# Designing a minibinder against YceD

A binder at this site faced a mixed chemical surface, with hydrophobic side chains lying close to acidic ones. Covering nonpolar groups releases water and is generally favorable, but burying a carboxylate without a polar partner is costly. The target was the large ribosomal RNA subunit accumulation protein YceD from a Bacteroidales bacterium, possibly one domain of it, and the binder was a three-helix protein of 78 residues. All structures and effects described here came from model predictions, and none was tested by experiment.

Target sequence: MSTMIIPVKNTVKGSQSFDFKVDKGFLEEFGNDFVLDVDCDVHVDEEKKGSWIEVLCKIKGTVVVECDRCLDPLPIEVDQEQLLVVRFDSDPETVEEEDDNVLILPEDQTELDLGQTVYDFICLSIPIVKVHPEGQCNPEMMARLKELEPEETPERNVPFSGLKDLLNKTNKKH

Starting binder: QPFSFARRLREMAQKIIRDAIALSKKKPTKETKKQMRQLMQRLKLIRHYIKQNFPELPDLAEDFKDALKIIREAFKAQ

Co-folded model of the target and the binder:
Amino acid sequence: MSTMIIPVKNTVKGSQSFDFKVDKGFLEEFGNDFVLDVDCDVHVDEEKKGSWIEVLCKIKGTVVVECDRCLDPLPIEVDQEQLLVVRFDSDPETVEEEDDNVLILPEDQTELDLGQTVYDFICLSIPIVKVHPEGQCNPEMMARLKELEPEETPERNVPFSGLKDLLNKTNKKH
Amino acid sequence: QPFSFARRLREMAQKIIRDAIALSKKKPTKETKKQMRQLMQRLKLIRHYIKQNFPELPDLAEDFKDALKIIREAFKAQ
């Protein structure tokens, strides 16, 4: 159970707001093993719209990961906004054709746990290629990584495989 | 790179499907039904994110729709 829980039955007055902190302890609860550090704020605006509830999640902060090139820490900015729509049904399992951002809860549920949702959105914000800007990698780490490389064989065949992949992409344009 | 991103997301979906199948083999309780709903909601919200941020990857959004179908069938097999 995470600490990012909001009430969904106490919205009769129209709107509420909540603030949560995402730190490394939060990520560890989800078994994350690739984030070195995190410092994000989550602001949640909850607004009742008649029979449904709109939940607006704003996630802002920094995630620190390992640079793919030099292996030193690399801060990545997280700044995203996600709208969720909460509806209630006496048999939520029978509702099959809803919009992707619509969450169907049983009518007796009084709380919504946003922990997994926030975790997923933070992970999705991390780019696949994570490198420092050109020239900003740690030169000591770059030198140490070159020392650990095995002795190179002569470069004889590697470039042709990359060119073959490019030719395949060009042929797909037909 | 888009193809590496797609592979990571497909691996997430595979884990969610495996977790849903494991849940479907337990005796149904209020808690197991809640956990199954949470897995389905997780796939839905990830698919929503893909459609918003990566419209150039329609096959990826379709893969998550297929994952949702598999989870719904696992739940009905309860």

Each round made replacements in the best design so far and was compared with it.

## Round 1: F3E and F5Y

Replacing F3 and F5 in helix 1 with glutamate and tyrosine improved predicted binding. F3 had only grazed target K169, and E3 found no steady partner. Y5 kept the ring against target I128 and added a hydrogen bond to the backbone of target L124, which phenylalanine's side chain could not make. Either replacement could have been responsible, and both were carried forward.

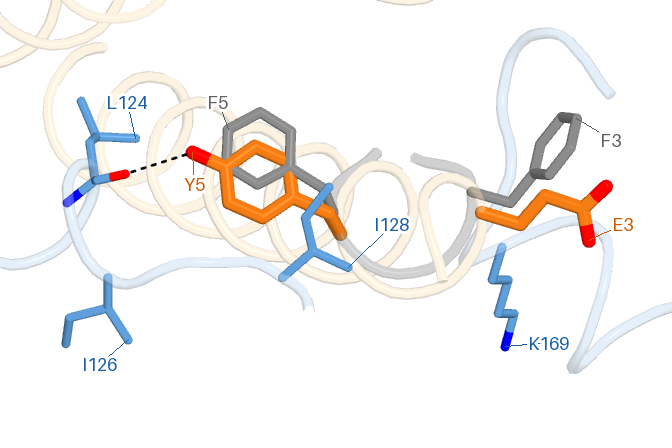
F5Y and F3E near target L124, I126, I128 and K169, with old side chains gray, new ones orange and target residues blue. Here and below, any dashes link polar atoms that lie close in one sampled model; the text counts only contacts that most of the models share.

## Round 2: H48N and D63R

With H48N in helix 2 and D63R in helix 3, the design ranked worse. N48 lay against target D100 and N101 as histidine had, and position 63 had no steady contact either way. However, the binder shifted, separating L45 from target N101 and breaking Y49's hydrogen bond to the target L124 backbone. Which replacement caused this was unclear, and neither was kept.

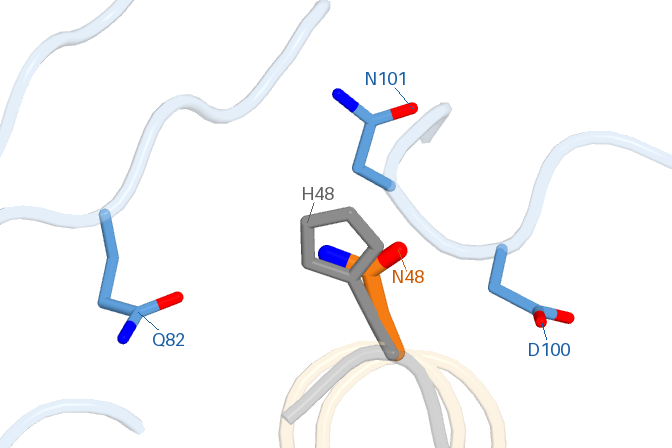
H48N beside target Q82, D100 and N101.

## Round 3: Y5M

Y5M left predicted binding essentially unchanged. Methionine still covered target I128 but lacked the hydroxyl that had bonded to target L124. The binder moved, giving R8 hydrogen bonds to the backbone of target C123 and P127 while L45 and I46 lost some packing. These changes may have offset each other, so the tyrosine's bond seemed dispensable. Y5 stayed.

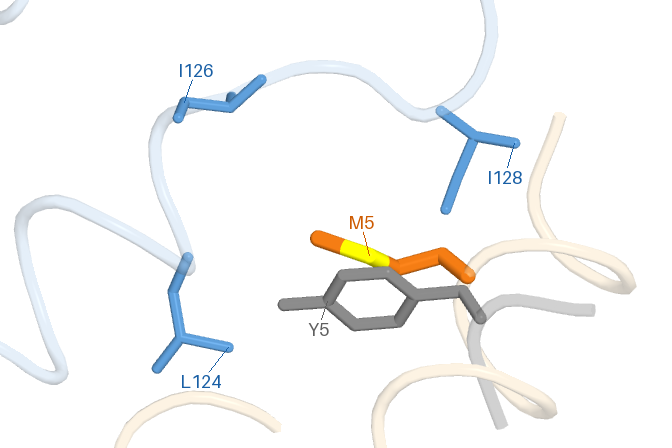
Y5M with target L124, I126 and I128.

## Round 4: K33F

The calculation strongly disfavored K33F, in helix 2. Both side chains merely brushed target E93, and although the binder shifted, helix 1 actually gained packing against target L124 and I128. The contacts did not explain so large a loss. K33 was retained.

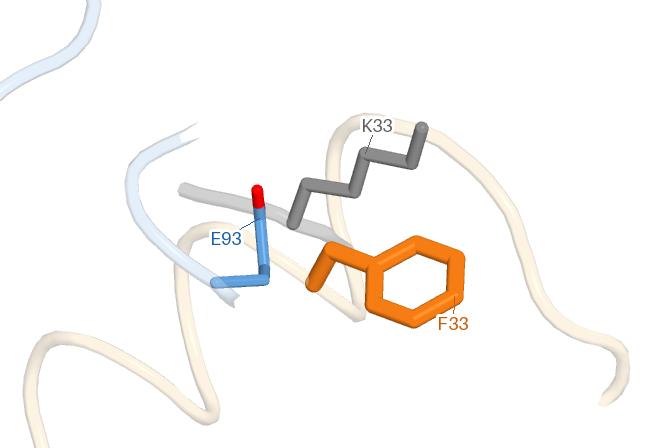
K33F near target E93.

## Round 5: L45Q, Y49E and F54N

Combining L45Q and Y49E in helix 2 with F54N in the following loop greatly reduced predicted binding. The variant could not be placed reliably on the target. L45 had nestled among target L84, N101, L103, T117 and F121, Y49 had covered target F121 and L124, and F54 had skimmed target I128. Polar groups probably paid heavily to shed water on this largely hydrophobic surface, though their individual effects were unresolved. All three were dropped.

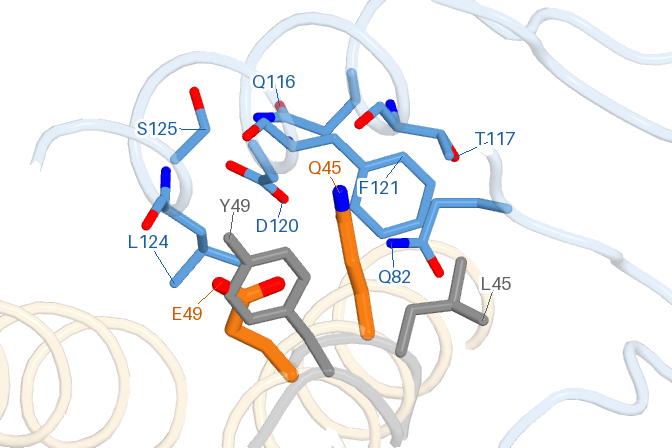
L45Q and Y49E laid onto the earlier design's pose, near target Q82, T117, F121 and L124.

## Round 6: L9V

L9V, in helix 1, was expected to give a stronger binder. The smaller valine still touched target L124, while binder M12 gained packing on target D120 and L124, and R8 on target I126. Less bulk perhaps let the helix settle more snugly, outweighing the loss of Y49's hydrogen bond to the target backbone. V9 joined the best design so far.

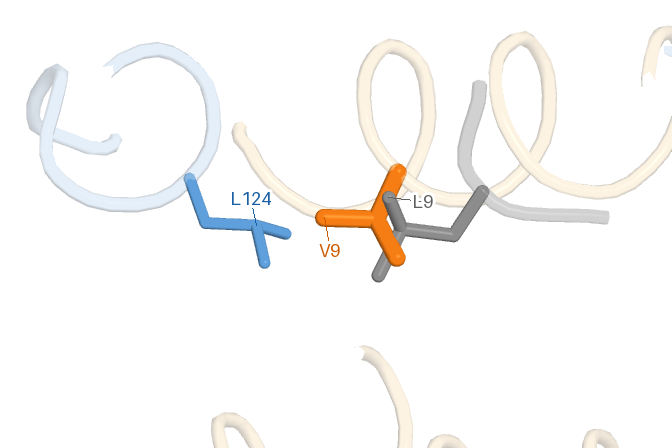
L9V against target L124.

## Round 7: E3K, R37H and E73P

The variant carrying E3K, R37H and E73P, one in each helix, ranked worse. R37 had formed a salt bridge with target E93 and rested on target P106. The shorter, mostly neutral histidine instead touched target P92 and bonded to the target I104 backbone, while L45 lost target T117 and F121. Positions 3 and 73 had no steady contacts, although proline could have disturbed helix 3. The set was discarded.

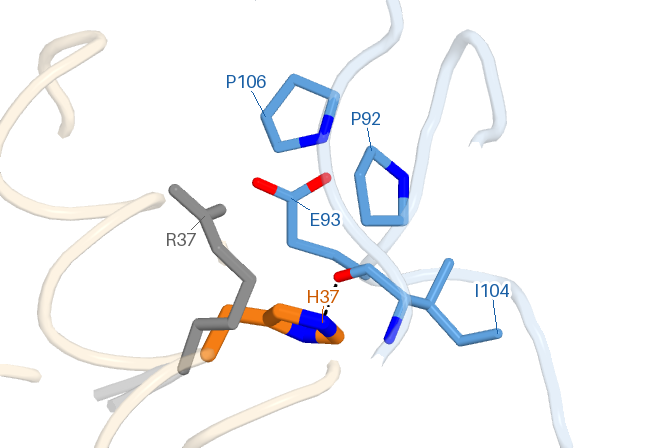
R37H among target P92, E93, I104 and P106.

## Round 8: R8K, E11Q and R47Y

Predicted binding fell with R8K and E11Q in helix 1 and R47Y in helix 2. Lysine preserved the charge but lost arginine's packing and backbone hydrogen bond at target I126, lying against target I128 instead. Y47 still touched target D100, now without a complementary charge, and position 11 remained without a steady partner. No single cause could be assigned, and none was adopted.

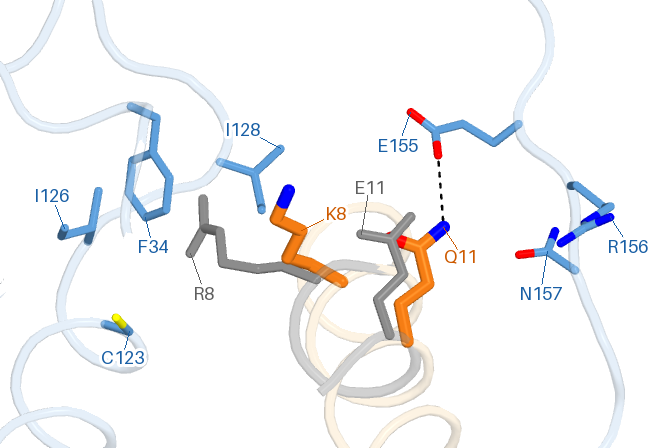
R8K and E11Q near target F34, C123, I126 and I128.

## Round 9: R42F

On its own, R42F in helix 2 ranked far worse. Arginine had lain along target Q116 and formed a salt bridge with target D120, whereas the variant had no dependable binding position. A bulky nonpolar ring plausibly crowded that carboxylate while leaving its charge unpaired. R42 stayed.

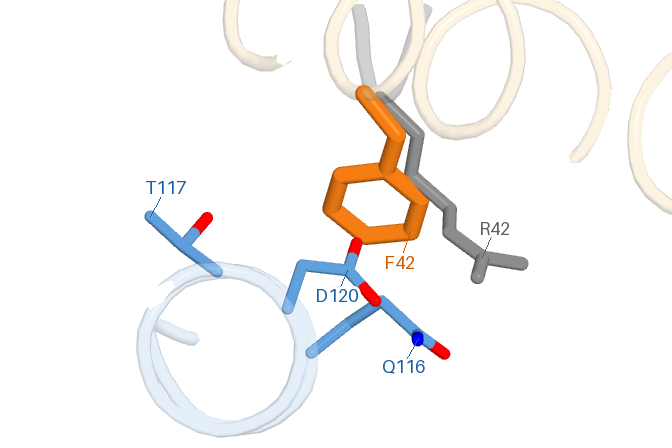
R42F beside target Q116, T117 and D120.

## Round 10: Q1S, Y49F and F54H

The calculation favored Q1S at the N-terminus together with Y49F and F54H. Unlike Q1, S1 formed a backbone-to-backbone hydrogen bond with target I128. H54 packed on that residue, which F54 had scarcely reached, and so did P2. F49 stayed on target Q82 and L124 but exchanged target F121 for S125; the tyrosine's hydroxyl had already lost its hydrogen bond, so removing it may have cost little. Further along helix 1, I21 reached target L163. All three replacements were carried forward, sharing the credit.

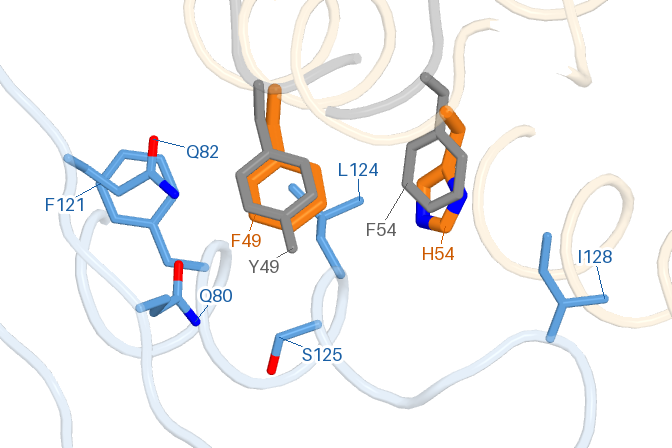
Y49F and F54H near target Q82, F121, L124, S125 and I128.

## Round 11: P2F and R8Q

P2F with R8Q, both in helix 1, was expected to make a weaker binder. F2 packed on target I128 as proline had, but Q8 only grazed target F34 and C123, where the longer arginine had rested on F34. I21 also left target L163. Arginine's reach may have mattered, though P2F could have contributed. Both were rejected.

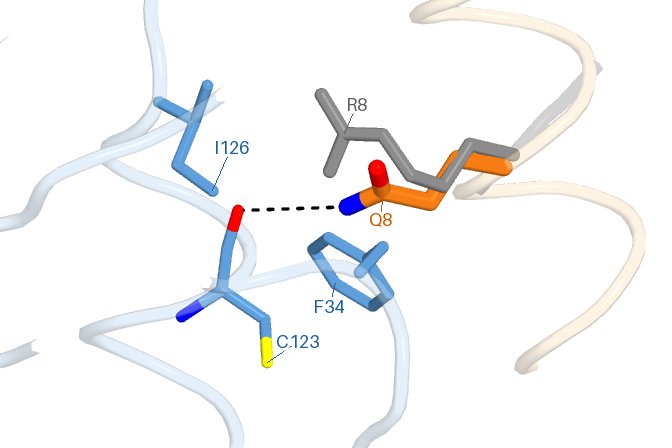
R8Q near target F34, C123 and I126.

## Round 12: P2V

P2V alone made no real difference to predicted binding. Valine only just reached target I128, suggesting that proline's packing there contributed little. P2 remained.

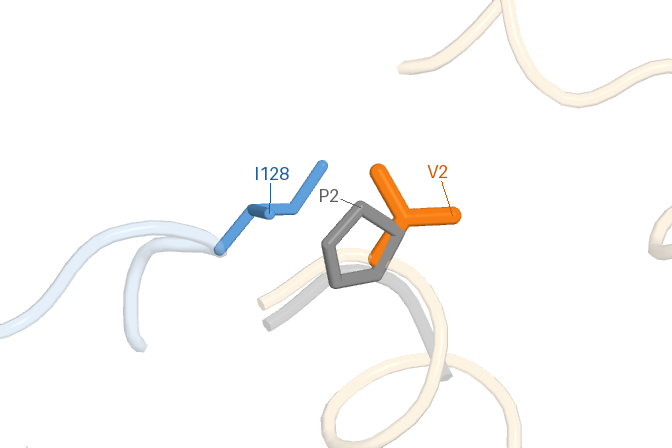
P2V next to target I128.

## Round 13: P2V, S4E and E62Q

Adding S4E in helix 1 and E62Q in helix 3 to P2V gave about the same ranking as the best design so far. V2 packed on target I128. Where serine had no steady contact, E4 formed a salt bridge with target K130 but also approached target D68, so attraction and repulsion may have cancelled. Position 62 stayed free of steady contacts. Helix 2 gained some packing, helix 1 lost some on target F160 and L163, and nothing was adopted.

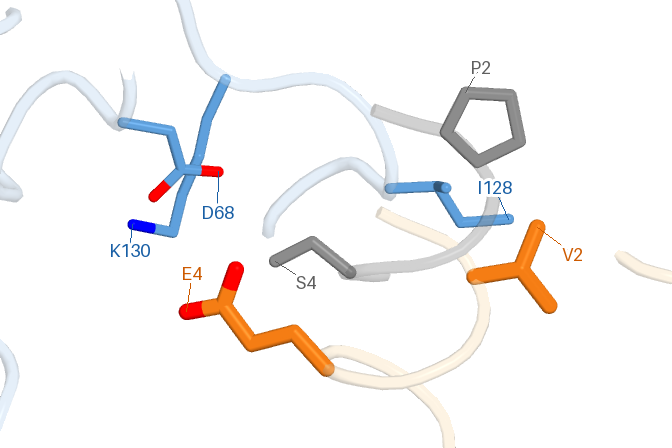
P2V and S4E with target D68, I128 and K130.

## Round 14: I17V, I21N and L45M

Together, I17V, I21N and L45M reduced predicted binding. In helix 1, I17 had covered target F160 and L163, and I21 target L163, L166 and L167. The shorter V17 and polar N21 held none of these, and A13 and Q14 also lost their packing there. Since M45 reproduced leucine's contacts, helix 1 was the likelier source of the loss. The original residues stayed.

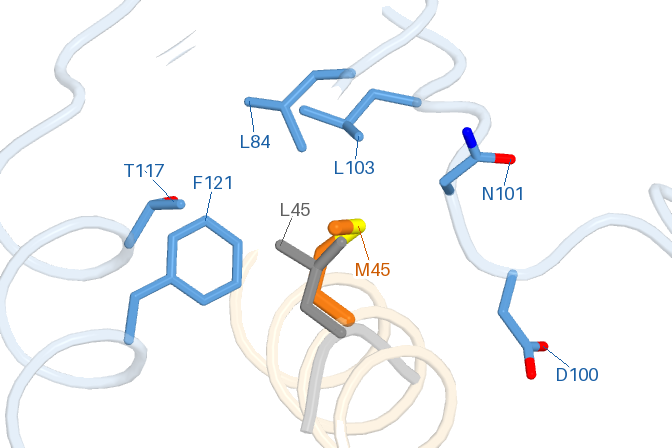
L45M among target L84, N101, L103 and F121.

## Round 15: I17K, I21F and R47Q

The combination of I17K, I21F and R47Q was disfavored. The binder shifted, and neither K17 nor F21 engaged the target's helix around L163. Phenylalanine's hydrophobicity was thus not enough, at least beside a charged neighbor. Neutral Q47 also gave up a salt bridge with target D100, offering a second possible cause. None was kept.

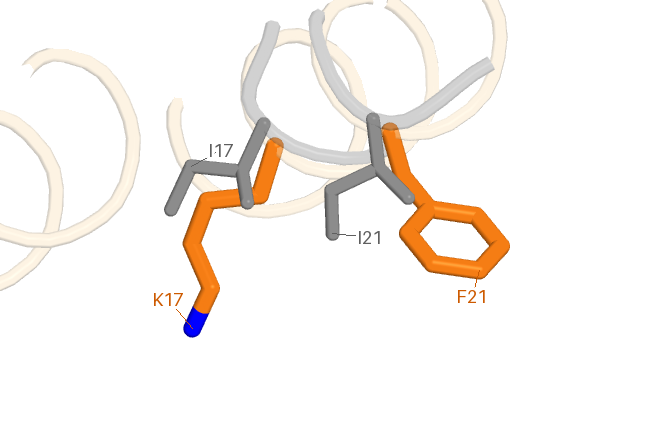
I21F and I17K, with the old binder laid onto the new pose and no target residue close enough to be drawn.

## Round 16: K30R, R37K and F49D

A worse ranking followed K30R, R37K and F49D, all in helix 2. Although the first two preserved charge, R30 lost the salt bridge with target D108, and K37 traded the one with target E93 for a hydrogen bond to the target P92 backbone. D49 bonded to target Q82 but set a charge against hydrophobic target L124. S1, P2 and Y5 lost contacts too. Any of these changes could have hurt, and the set was dropped.

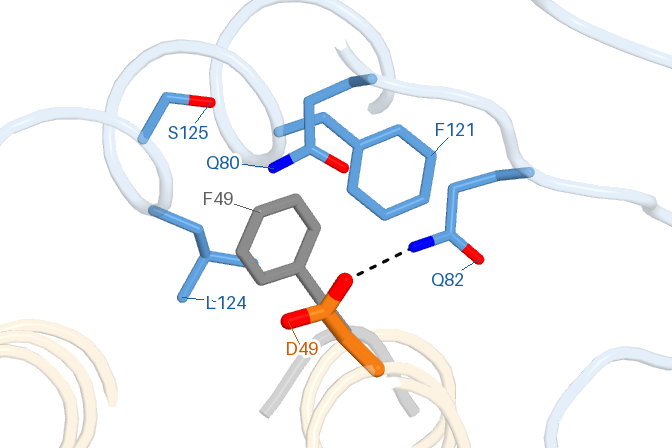
F49D near target Q82, F121, L124 and S125.

## Round 17: K25L, R42S and A74W

K25L, R42S and A74W, one per helix, lowered predicted binding. S42 was too short to do more than brush target Q116 and D120, and the salt bridge vanished. L25 lost lysine's contact with target T170, while W74 lacked even alanine's slight touch on target L167. The result was consistent with a need for arginine at 42, without isolating it. These replacements were not retained.

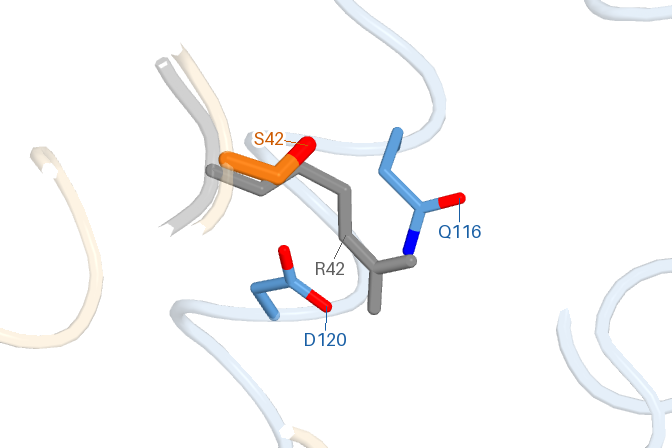
R42S beside target Q116 and D120.

## The resulting design

The overall best came from round 10 and carried Q1S, F3E, F5Y, L9V, Y49F and F54H. It ranked far better than the start, and its interface was predicted with confidence.

Final binder: SPESYARRVREMAQKIIRDAIALSKKKPTKETKKQMRQLMQRLKLIRHFIKQNHPELPDLAEDFKDALKIIREAFKAQ

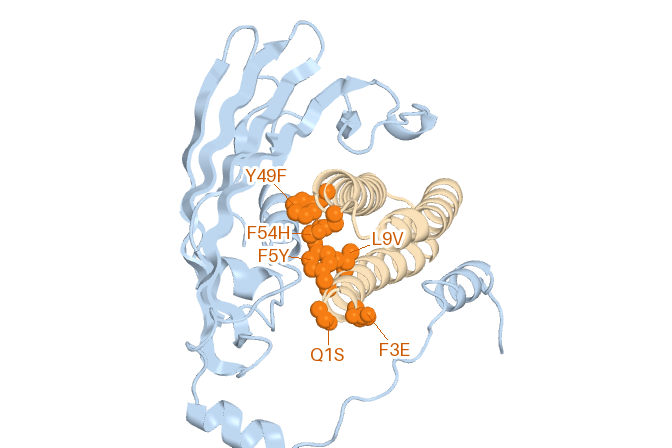
The final complex, with the target pale blue, the binder pale orange and side chains that differ from the start as orange spheres.

## What the predictions favored at this site

The predictions favored a hydrophobic center flanked by basic residues. Binder position 45 suited an aliphatic side chain among target L84, L103 and F121, and position 49 an aromatic ring on target L124. Beside that leucine, valine at 9 was preferred to leucine, the only improvement traced to a single replacement. Binder I17 and I21 covered a second nonpolar patch at target F160, L163, L166 and L167. S1, Y5 and H54 gathered around target I128, with some freedom at positions 2 and 5.

Among the charges, binder R42 opposite target D120 had the clearest support. Evidence for R37 with target E93, K30 with target D108, R47 with target D100 and R8 against target F34 came only from combined replacements. The calculation disfavored phenylalanine at 33 or 42, and sets that put polar or charged groups at 17, 21, 45 or 49. Variants that exchanged lysine and arginine at 8, 30 or 37 also ranked worse, suggesting that shape and reach mattered as well as charge.